Designing a nanobody against an antitoxin subunit

A helical glutamate, flanked by leucine, isoleucine and more charged side chains, marks the site discussed here. The target is the antitoxin subunit of a toxin-antitoxin system from Candidatus Acidulodesulfobacterales, and the binder is a 119-residue nanobody. All structures and binding outcomes are computed predictions, with no assay behind them.

Target sequence: MDDGHELDVNRLKLLNYIEECDRHIVKIKHALSKMENFMPLTLADYRSLSEDDKEHIDQLIFRYSKLQDVMGERLFTSILKNLKENFDNKPFRDLIDRLEKLEIIESANDWDELRKSRNILSHEYSSEENELVMNINTVYEKLVPKIFSIYDKIIFYIENNIKLD

Starting nanobody: EVQLVESGGGLVQPGGSLRLSCAASGFAFNLRGMSWVRQAPGKGLEWVSYISLLGSIINYADSVKGRFTISRDNSKNTLYLQMNSLRAEDTASYYCARDLDYASGEAVWGQGTLVTVSS

This is the structural model for those sequences.
Amino acid sequence: MDDGHELDVNRLKLLNYIEECDRHIVKIKHALSKMENFMPLTLADYRSLSEDDKEHIDQLIFRYSKLQDVMGERLFTSILKNLKENFDNKPFRDLIDRLEKLEIIESANDWDELRKSRNILSHEYSSEENELVMNINTVYEKLVPKIFSIYDKIIFYIENNIKLD
Amino acid sequence: EVQLVESGGGLVQPGGSLRLSCAASGFAFNLRGMSWVRQAPGKGLEWVSYISLLGSIINYADSVKGRFTISRDNSKNTLYLQMNSLRAEDTASYYCARDLDYASGEAVWGQGTLVTVSS
């Protein structure tokens, strides 16, 4: 009886987290399209960018960070709850290892690498411009494609393994 | 196989209305945001409207705000575009598009449905 109600709530939460992720992805893709004509950056190119171009970079970094946060903090546990597995009181490493074992993600260590790179982005205030340019290029060329690949696999898993209708 | 099939286009007078439909199959429609795009004769693609998977986020191009309404019925895997107060400049082929494949960036869209607004 109560299992049916709880599954409805867990299903709705999962769909809401997917919708939030999709919102960030749309904004990421918009920023990427505006940056296409000047990426990859050199320091000289960065110094000559218009304020509009710099705003697109800021949007990319912000939305990438938000996407990673939603995935790690909400989406992953919500997937497992919809498989009737509760990780609320377990270390994050146990959560990510379980996702790997279920083949929802390919590698727990890949997620750890993405998380480390997010921390690098948060230190922007003390970075020299060379380091900032390197970090922008890394997000654009490596981190965004990687998180998109992880997200695609997650959506494929949900489509084939979780009943949402 | 992913398929998007648009219908509901036709010839209509200025000021008239049409309702476009898009039947989706081959993917989890309820897990994807959807868009309408259009291409006027001899012109490039123009984004028209977007709706998120739960319908909580809806956006329109300025050229259609107040006249067009996007909606979806996830139980029927169908996307809609209600077009009111049609103008000659709305003449175009209208395509329903699944939001991009996240890794590849490729859009998926159908063959389109022609809307002609002419007196």
């Amino acid at each position: 009886m109560d299992d049916g109600h709880e599954l409805d709530v867990n299903r709705l939460k999962l769909l809401n987290y997917i919708e939030e992720c999709d919102r960030h992805i749309v904004k990421i893709k918009h920023a990427l399209s505006k940056m296409e004509n000047f990426m990859p950056l050199t320091l000289a190119d960065y110094r000559s960018l218009s304020e509009d171009d710099k705003e697109h970079i800021d949007q990319l970094i912000f939305r990438y960070s938000k996407l990673q946060d939603v995935m790690g903090e909400r989406l992953f546990t919500s997937i497992l709850k919809n498989l009737k597995e509760n990780f609320d009181n377990k270390p994050f490493r146990d959560l990510i290892d379980r996702l790997e074992k279920l083949e929802i993600i390919e590698s727990a260590n890949d997620w750890d690498e993405l998380r480390k790179s997010r921390n690098i982005l948060s230190h922007e205030y003390s970075s020299e411009e060379n380091e900032l340019v390197m970090n922008i290029n890394t997000v654009y060329e490596k981190l965004v494609p990687k998180i998109f690949s992880i997200y695609d696999k997650i959506i494929f898993y949900i489509e084939n393994n979780i009943k949402l209708d | 196989e992913v398929q998007l099939v648009e219908s509901g286009g036709g010839l209509v007078q200025p000021g008239g209305s049409l309702r476009l439909s898009c039947a989706a199959s081959g993917f989890a429609f309820n897990l994807r945001g959807m868009s309408w795009v259009r291409q006027a004769p001899g012109k490039g693609l123009e984004w028209v409207s977007y709706i998120s998977l739960l319908g909580s986020i809806i956006n329109y191009a300025d050229s259609v705000k107040g006249r067009f309404t996007i909606s979806r019925d996830n139980s029927k895997n169908t996307l809609y575009l209600q077009m009111n107060s049609l103008r000659a400049e709305d003449t175009a082929s209208y395509y329903c598009a699944r939001d991009l494949d996240y890794a590849s960036g490729e859009a998926v869209w159908g063959q389109g449905t022609l809307v002609t607004v002419s007196s």

Numbering is sequential along each chain and follows no antibody scheme. Each candidate mutates the template, meaning the best nanobody so far.

1. Ile57 to Thr alters CDR2 of the starting nanobody, which has no reliable pose from which to read contacts. The binder bearing Thr57 is predicted to outperform the template and replaces it. Thr57 only grazes target Arg23, so contacts explain little, though a small polar residue may suit this charged neighbourhood.

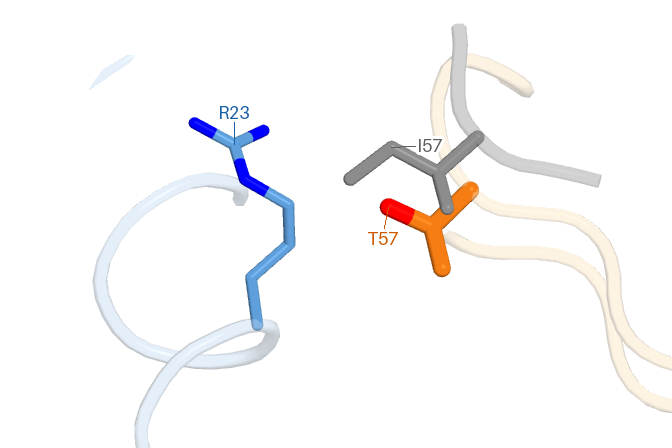
Ile57 to Thr beside target Arg23, with the old side chain gray, the new one orange and target residues blue. These views use one predicted model apiece and draw its polar contacts as dashes; the text counts only contacts that most of the models share.

2. Arg32 to Tyr in CDR1 comes with Ala103 to His in CDR3. Arg32 forms a salt bridge with target Glu159, and Ala103 a backbone hydrogen bond to target Asp152. This mutant should bind less avidly than the template and is dropped. It has no dependable pose. Losing the charge pair is a plausible cause, but histidine may also contribute.

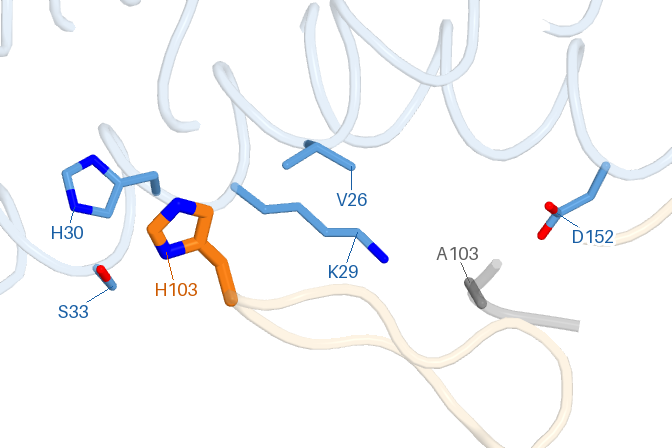
Ala103 to His, laid onto the template's pose near target Lys29, His30 and Asp152.

3. Ser104 to Tyr changes a CDR3 residue that just brushes target Asp152. In the model, the variant looks like a far worse binder than the template, which stays. No convincing pose emerges, perhaps because the loop cannot accommodate a large ring here.

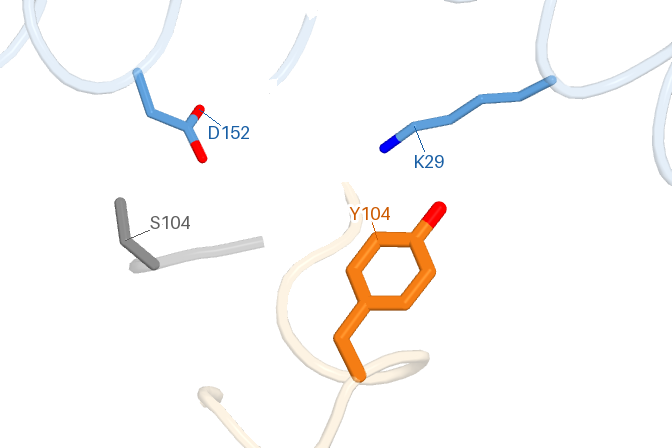
Ser104 to Tyr, laid onto the template's pose near target Lys29 and Asp152.

4. Leu54 to Met and Gly55 to Glu change CDR2. Leu54 rests against target Leu15, Asn16 and Glu19, and both old residues make backbone hydrogen bonds to Glu19. Computed against the template, the outcome is negative for binding, and neither mutation is kept. The pose is uncertain. The added acid may repel Glu19, or methionine may fit less snugly.

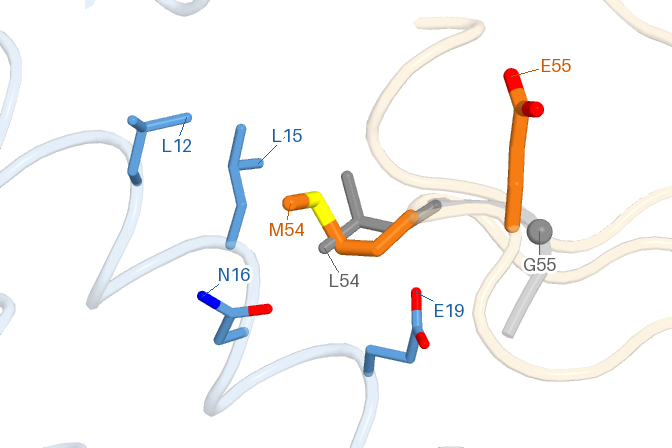
Leu54 to Met and Gly55 to Glu, with target Leu15, Asn16 and Glu19.

5. Asn30 to Ile replaces a CDR1 residue in faint contact with target Leu15, Leu164 and Asp165. The binder bearing Ile30 is predicted to outperform the template and is carried forward. Ile30 nestles against both leucines, which probably favor a hydrocarbon over an amide. Binder Tyr50 also gains a hydrogen bond to target Asp22, and binder Leu53 a backbone one to target Glu19, though binder Asp99 now sits near the like-charged Asp22.

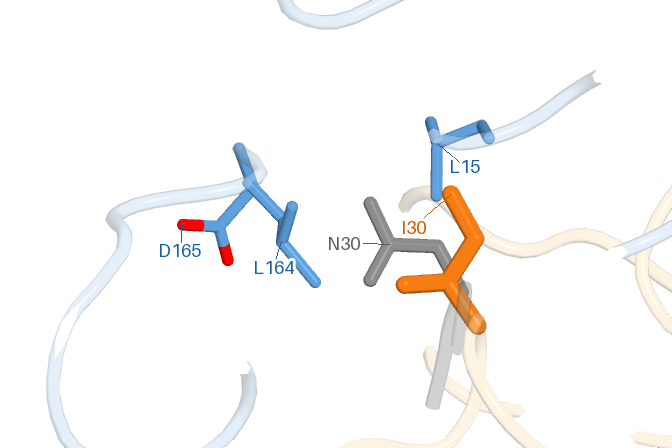
Asn30 to Ile, with target Leu15, Leu164 and Asp165.

6. Ser52 to Ile and Gly55 to Asp both lie in CDR2, where Ser52 hydrogen-bonds to target Glu19 and Gly55 now only skims it. The mutant should bind far less avidly than the template and is discarded. Ile52 lies against target Glu19, Asp22 and Arg23, while Asp55 finds no stable partner. Binder Tyr50 and Leu53 lose their hydrogen bonds. Trading a hydroxyl for hydrocarbon among charges probably hurts, although the aspartate may too.

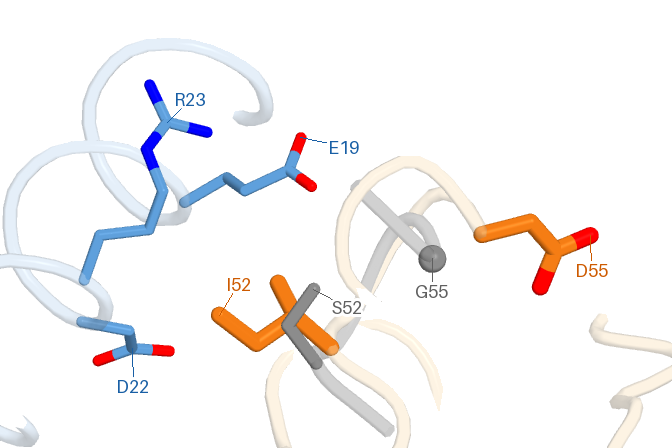
Ser52 to Ile and Gly55 to Asp, with target Glu19, Asp22 and Arg23.

7. Ala28 to Ile in CDR1 accompanies Leu100 to Glu in CDR3. Ala28 meets target Glu159 through packing and a backbone hydrogen bond, while Leu100 grazes target Lys29. The modelled variant looks like a worse binder, so the template stands. Ile28 touches target Glu159 and Leu164 without that bond, binder Ile30 loses Leu164, and Glu100 makes no lasting contact. Ile28 may crowd its loop, but its effect is not isolated.

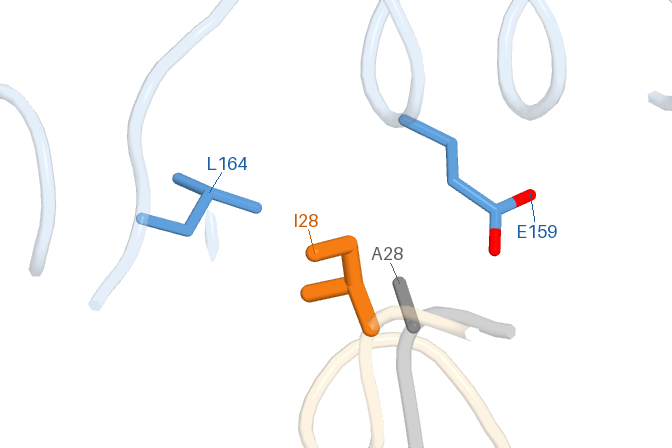
Ala28 to Ile, with target Glu159 and Leu164.

8. Leu53 to Lys and Leu54 to Tyr replace CDR2 leucines that together cover target Leu15, Asn16, Ile18, Glu19 and Asp22, each with a backbone hydrogen bond to Glu19. The computed outcome is strongly negative for binding relative to the template, which is retained. No reliable pose remains. Despite the nearby acids, this patch seems to favor aliphatic packing over a charge paired with a ring.

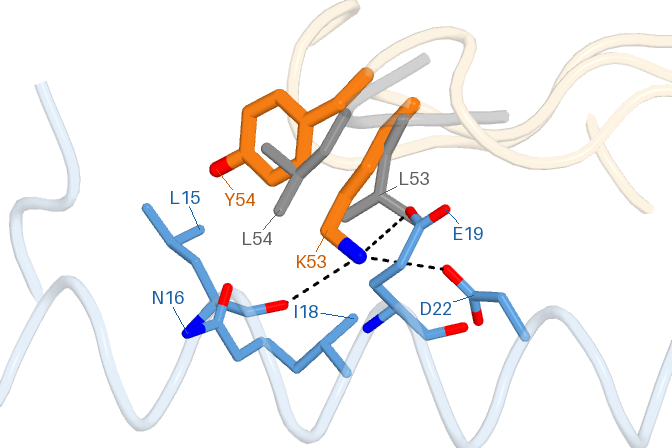
Leu53 to Lys and Leu54 to Tyr, with target Leu15, Ile18, Glu19 and Asp22.

9. Leu31 to Ile in CDR1 is paired with Leu53 to Phe. Leu31 contacts target Ile155, Ile158, Glu159 and Leu164, and Leu53 contacts target Ile18, Glu19 and Asp22. The binder bearing both is predicted to underperform the template and is set aside. Ile31 exchanges Ile155 for Ile18, and Phe53 exchanges Asp22 for target Leu15. Binder Ala28 and Tyr50 lose hydrogen bonds, suggesting that shape matters as well as hydrophobicity.

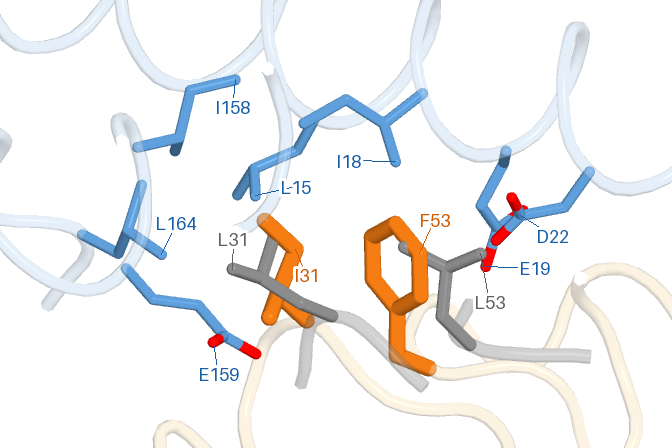
Leu31 to Ile and Leu53 to Phe, with target Leu15, Ile18, Glu19, Ile158 and Leu164.

10. Ser52 to Asp mutates the serine that hydrogen-bonds to target Glu19. The mutant should bind far less avidly than the template and is not kept. Asp52 presses its negative charge against Glu19, and binder Tyr50, Leu53 and Leu54 lose their hydrogen bonds. Like isoleucine, aspartate lacks the donor hydroxyl, and repulsion probably compounds the loss.

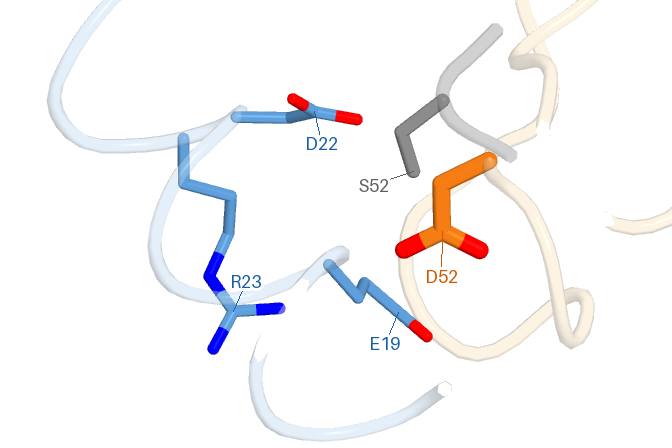
Ser52 to Asp, with target Glu19, Asp22 and Arg23.

11. Ser104 to Ala removes the hydroxyl from a residue at the fringe of target Asp152. The variant looks like a worse binder in the prediction, leaving the template in place. Ala104 touches Asp152 just as lightly, while binder Leu53 loses its backbone bond to target Glu19. The local contacts do not explain this result.

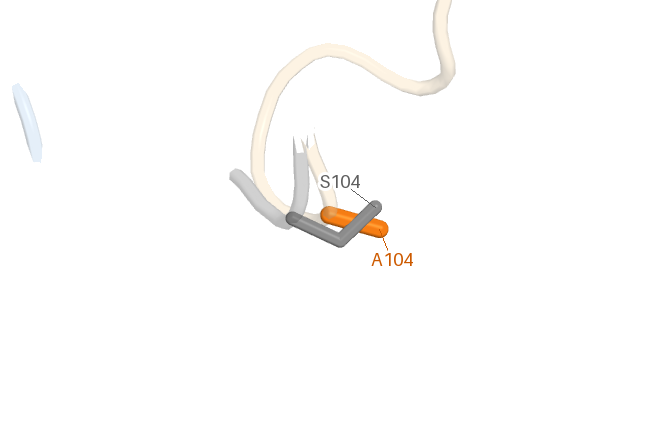
Ser104 to Ala, with no target residue near enough to draw.

12. Leu54 to Ser comes with Gly55 to Arg. Leu54 lies across target Leu15, Asn16 and Glu19, and Gly55 scarcely reaches Glu19. Computed against the template, the outcome is strongly negative for binding, and the pair is dropped. The model cannot place this binder confidently. Lost leucine packing is a likely cause, though arginine is not tested alone.

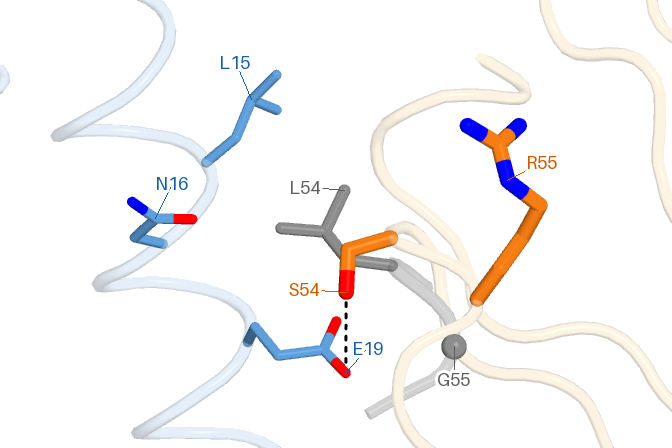
Leu54 to Ser and Gly55 to Arg, with target Leu15, Asn16 and Glu19.

13. Asp99 to Glu and Ser104 to Thr change CDR3, where Asp99 sits near target Asp22 and Ser104 brushes target Asp152. The binder bearing both is predicted to outperform the template and succeeds it. Glu99 forms a salt bridge with target Lys29, Thr104 has no consistent contact, and binder Ala103 settles against Asp152. The longer acid plausibly trades repulsion for attraction, but threonine could also help by shaping the loop.

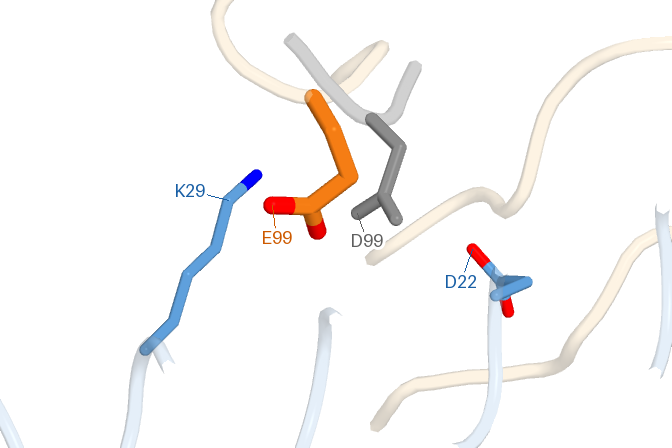
Asp99 to Glu, with target Asp22 and Lys29.

14. Leu54 to Ile moves the branch point of the side chain covering target Leu15, Asn16 and Glu19. The mutant should bind far less avidly than the template, so leucine stays. Ile54 keeps only its Glu19 contacts, while binder Gly55 loses its backbone bond to that glutamate and binder Ser56 its packing there. Branching nearer the backbone probably spoils the fit to the helix.

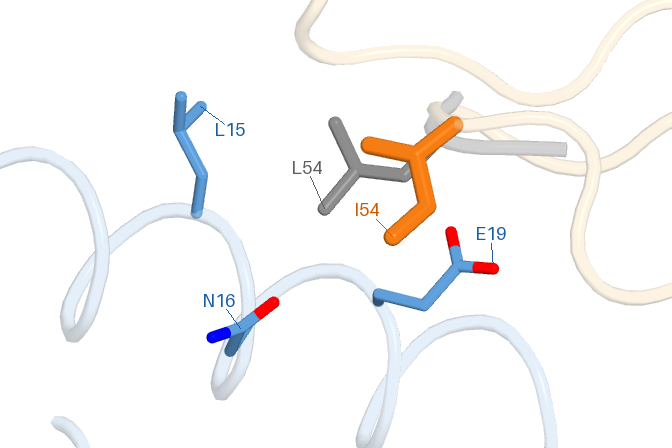
Leu54 to Ile, with target Leu15, Asn16 and Glu19.

15. Tyr50 to Ile in CDR2 joins Tyr102 to Arg in CDR3. Tyr50 hydrogen-bonds to target Asp22 and leans on Val26, while Tyr102 touches target Phe148 and makes a backbone bond to Asp152. The modelled variant looks like a far worse binder than the template and is discarded. Ile50 has no steady partner, whereas Arg102 forms a salt bridge with Asp22 and contacts target Ile25, Phe148 and Tyr151. These gains apparently cannot replace what the tyrosines provide.

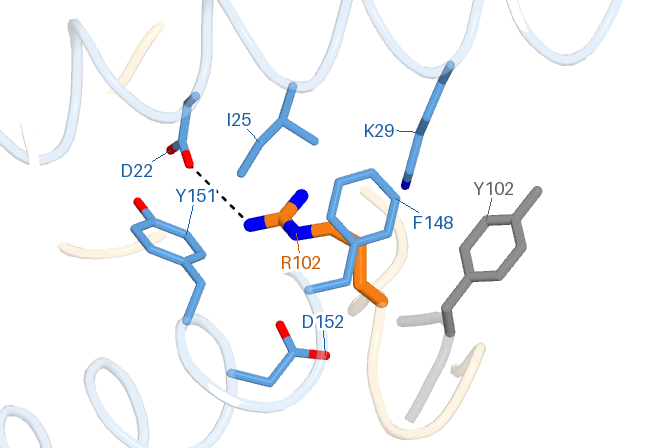
Tyr102 to Arg, with the old binder laid onto the new pose near target Asp22, Ile25, Phe148 and Tyr151.

16. Ala28 to Thr and Gly55 to Lys replace residues with backbone hydrogen bonds to target Glu159 and Glu19, respectively. Computed against the template, the outcome is positive for binding, and both are adopted. Those bonds persist, binder Tyr102 gains packing against target Asp152, and binder Ile30 loses target Leu164. Lysine may complement the acidic surface, but it forms no salt bridge, and neither mutation can be credited alone.

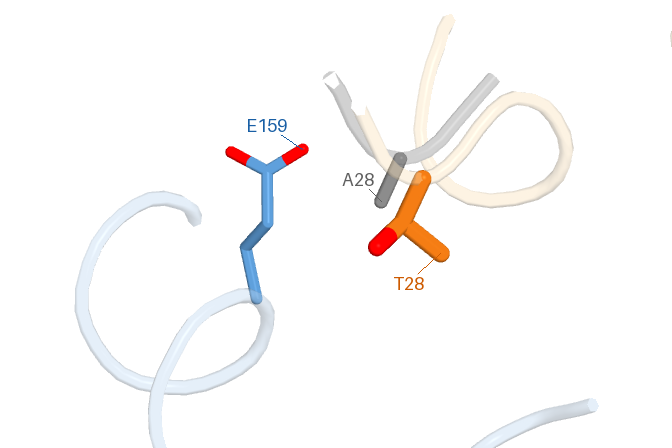
Ala28 to Thr, with target Glu159.

17. Tyr50 to Phe removes the hydroxyl from the residue that bonds to target Asp22 and rests on Val26. The binder bearing Phe50 is predicted to underperform the template by a wide margin and is dropped. The ring has no stable contact, and binder Lys55, Ser56 and Tyr102 each lose an interaction. The hydroxyl, also absent from Ile50, probably anchors this side chain.

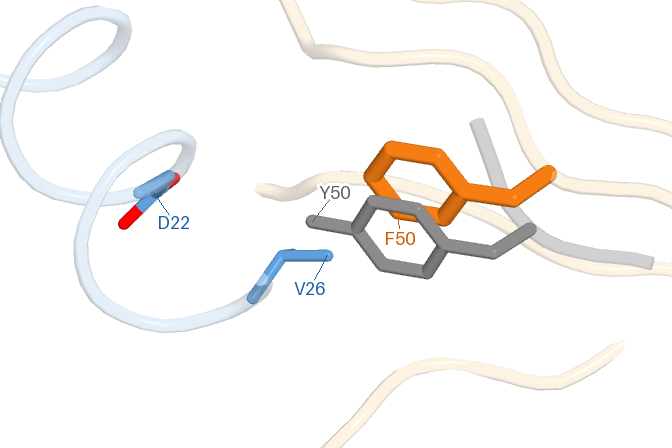
Tyr50 to Phe, with target Asp22 and Val26.

The best design is candidate 16, predicted to bind far better than the start, with a confidently modelled interface. It carries Thr28, Ile30, Lys55, Thr57, Glu99 and Thr104.

Final nanobody: EVQLVESGGGLVQPGGSLRLSCAASGFTFILRGMSWVRQAPGKGLEWVSYISLLKSTINYADSVKGRFTISRDNSKNTLYLQMNSLRAEDTASYYCARELDYATGEAVWGQGTLVTVSS

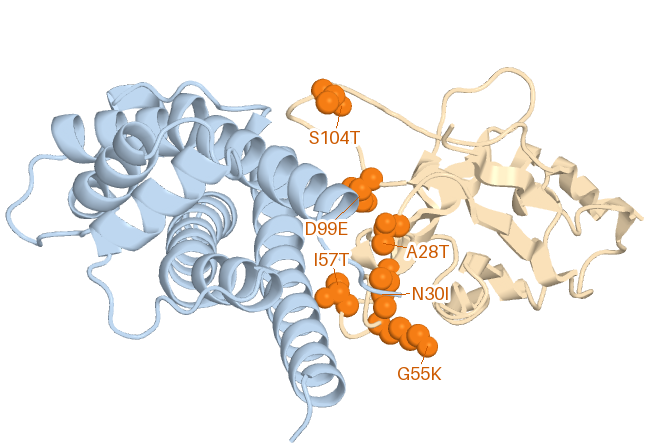
The final complex, with the target pale blue, the binder pale orange and side chains that differ from the start as orange spheres.

The predictions favor a CDR2 that surrounds target Glu19 with hydrogen bonds, from binder Ser52, Ser56 and the backbone of residues 53 to 56. They favor leucines at binder positions 53 and 54 to cover the helix, and tyrosine at 50 to bond with target Asp22. In CDR1, aliphatic Ile30 and Leu31 suit target Leu15, Ile158 and Leu164, while binder Arg32 pairs with target Glu159. In CDR3, Glu99 reaches target Lys29, and binder Tyr102 and Ala103 hold target Asp152 through backbone bonds.

The predictions most clearly disfavor removing the hydroxyl at binder position 50, placing an acid at 52, reshaping Leu54, and putting tyrosine or alanine at 104. Acids at 55 and larger residues at 53 also look unfavorable, though they are seen only alongside other mutations.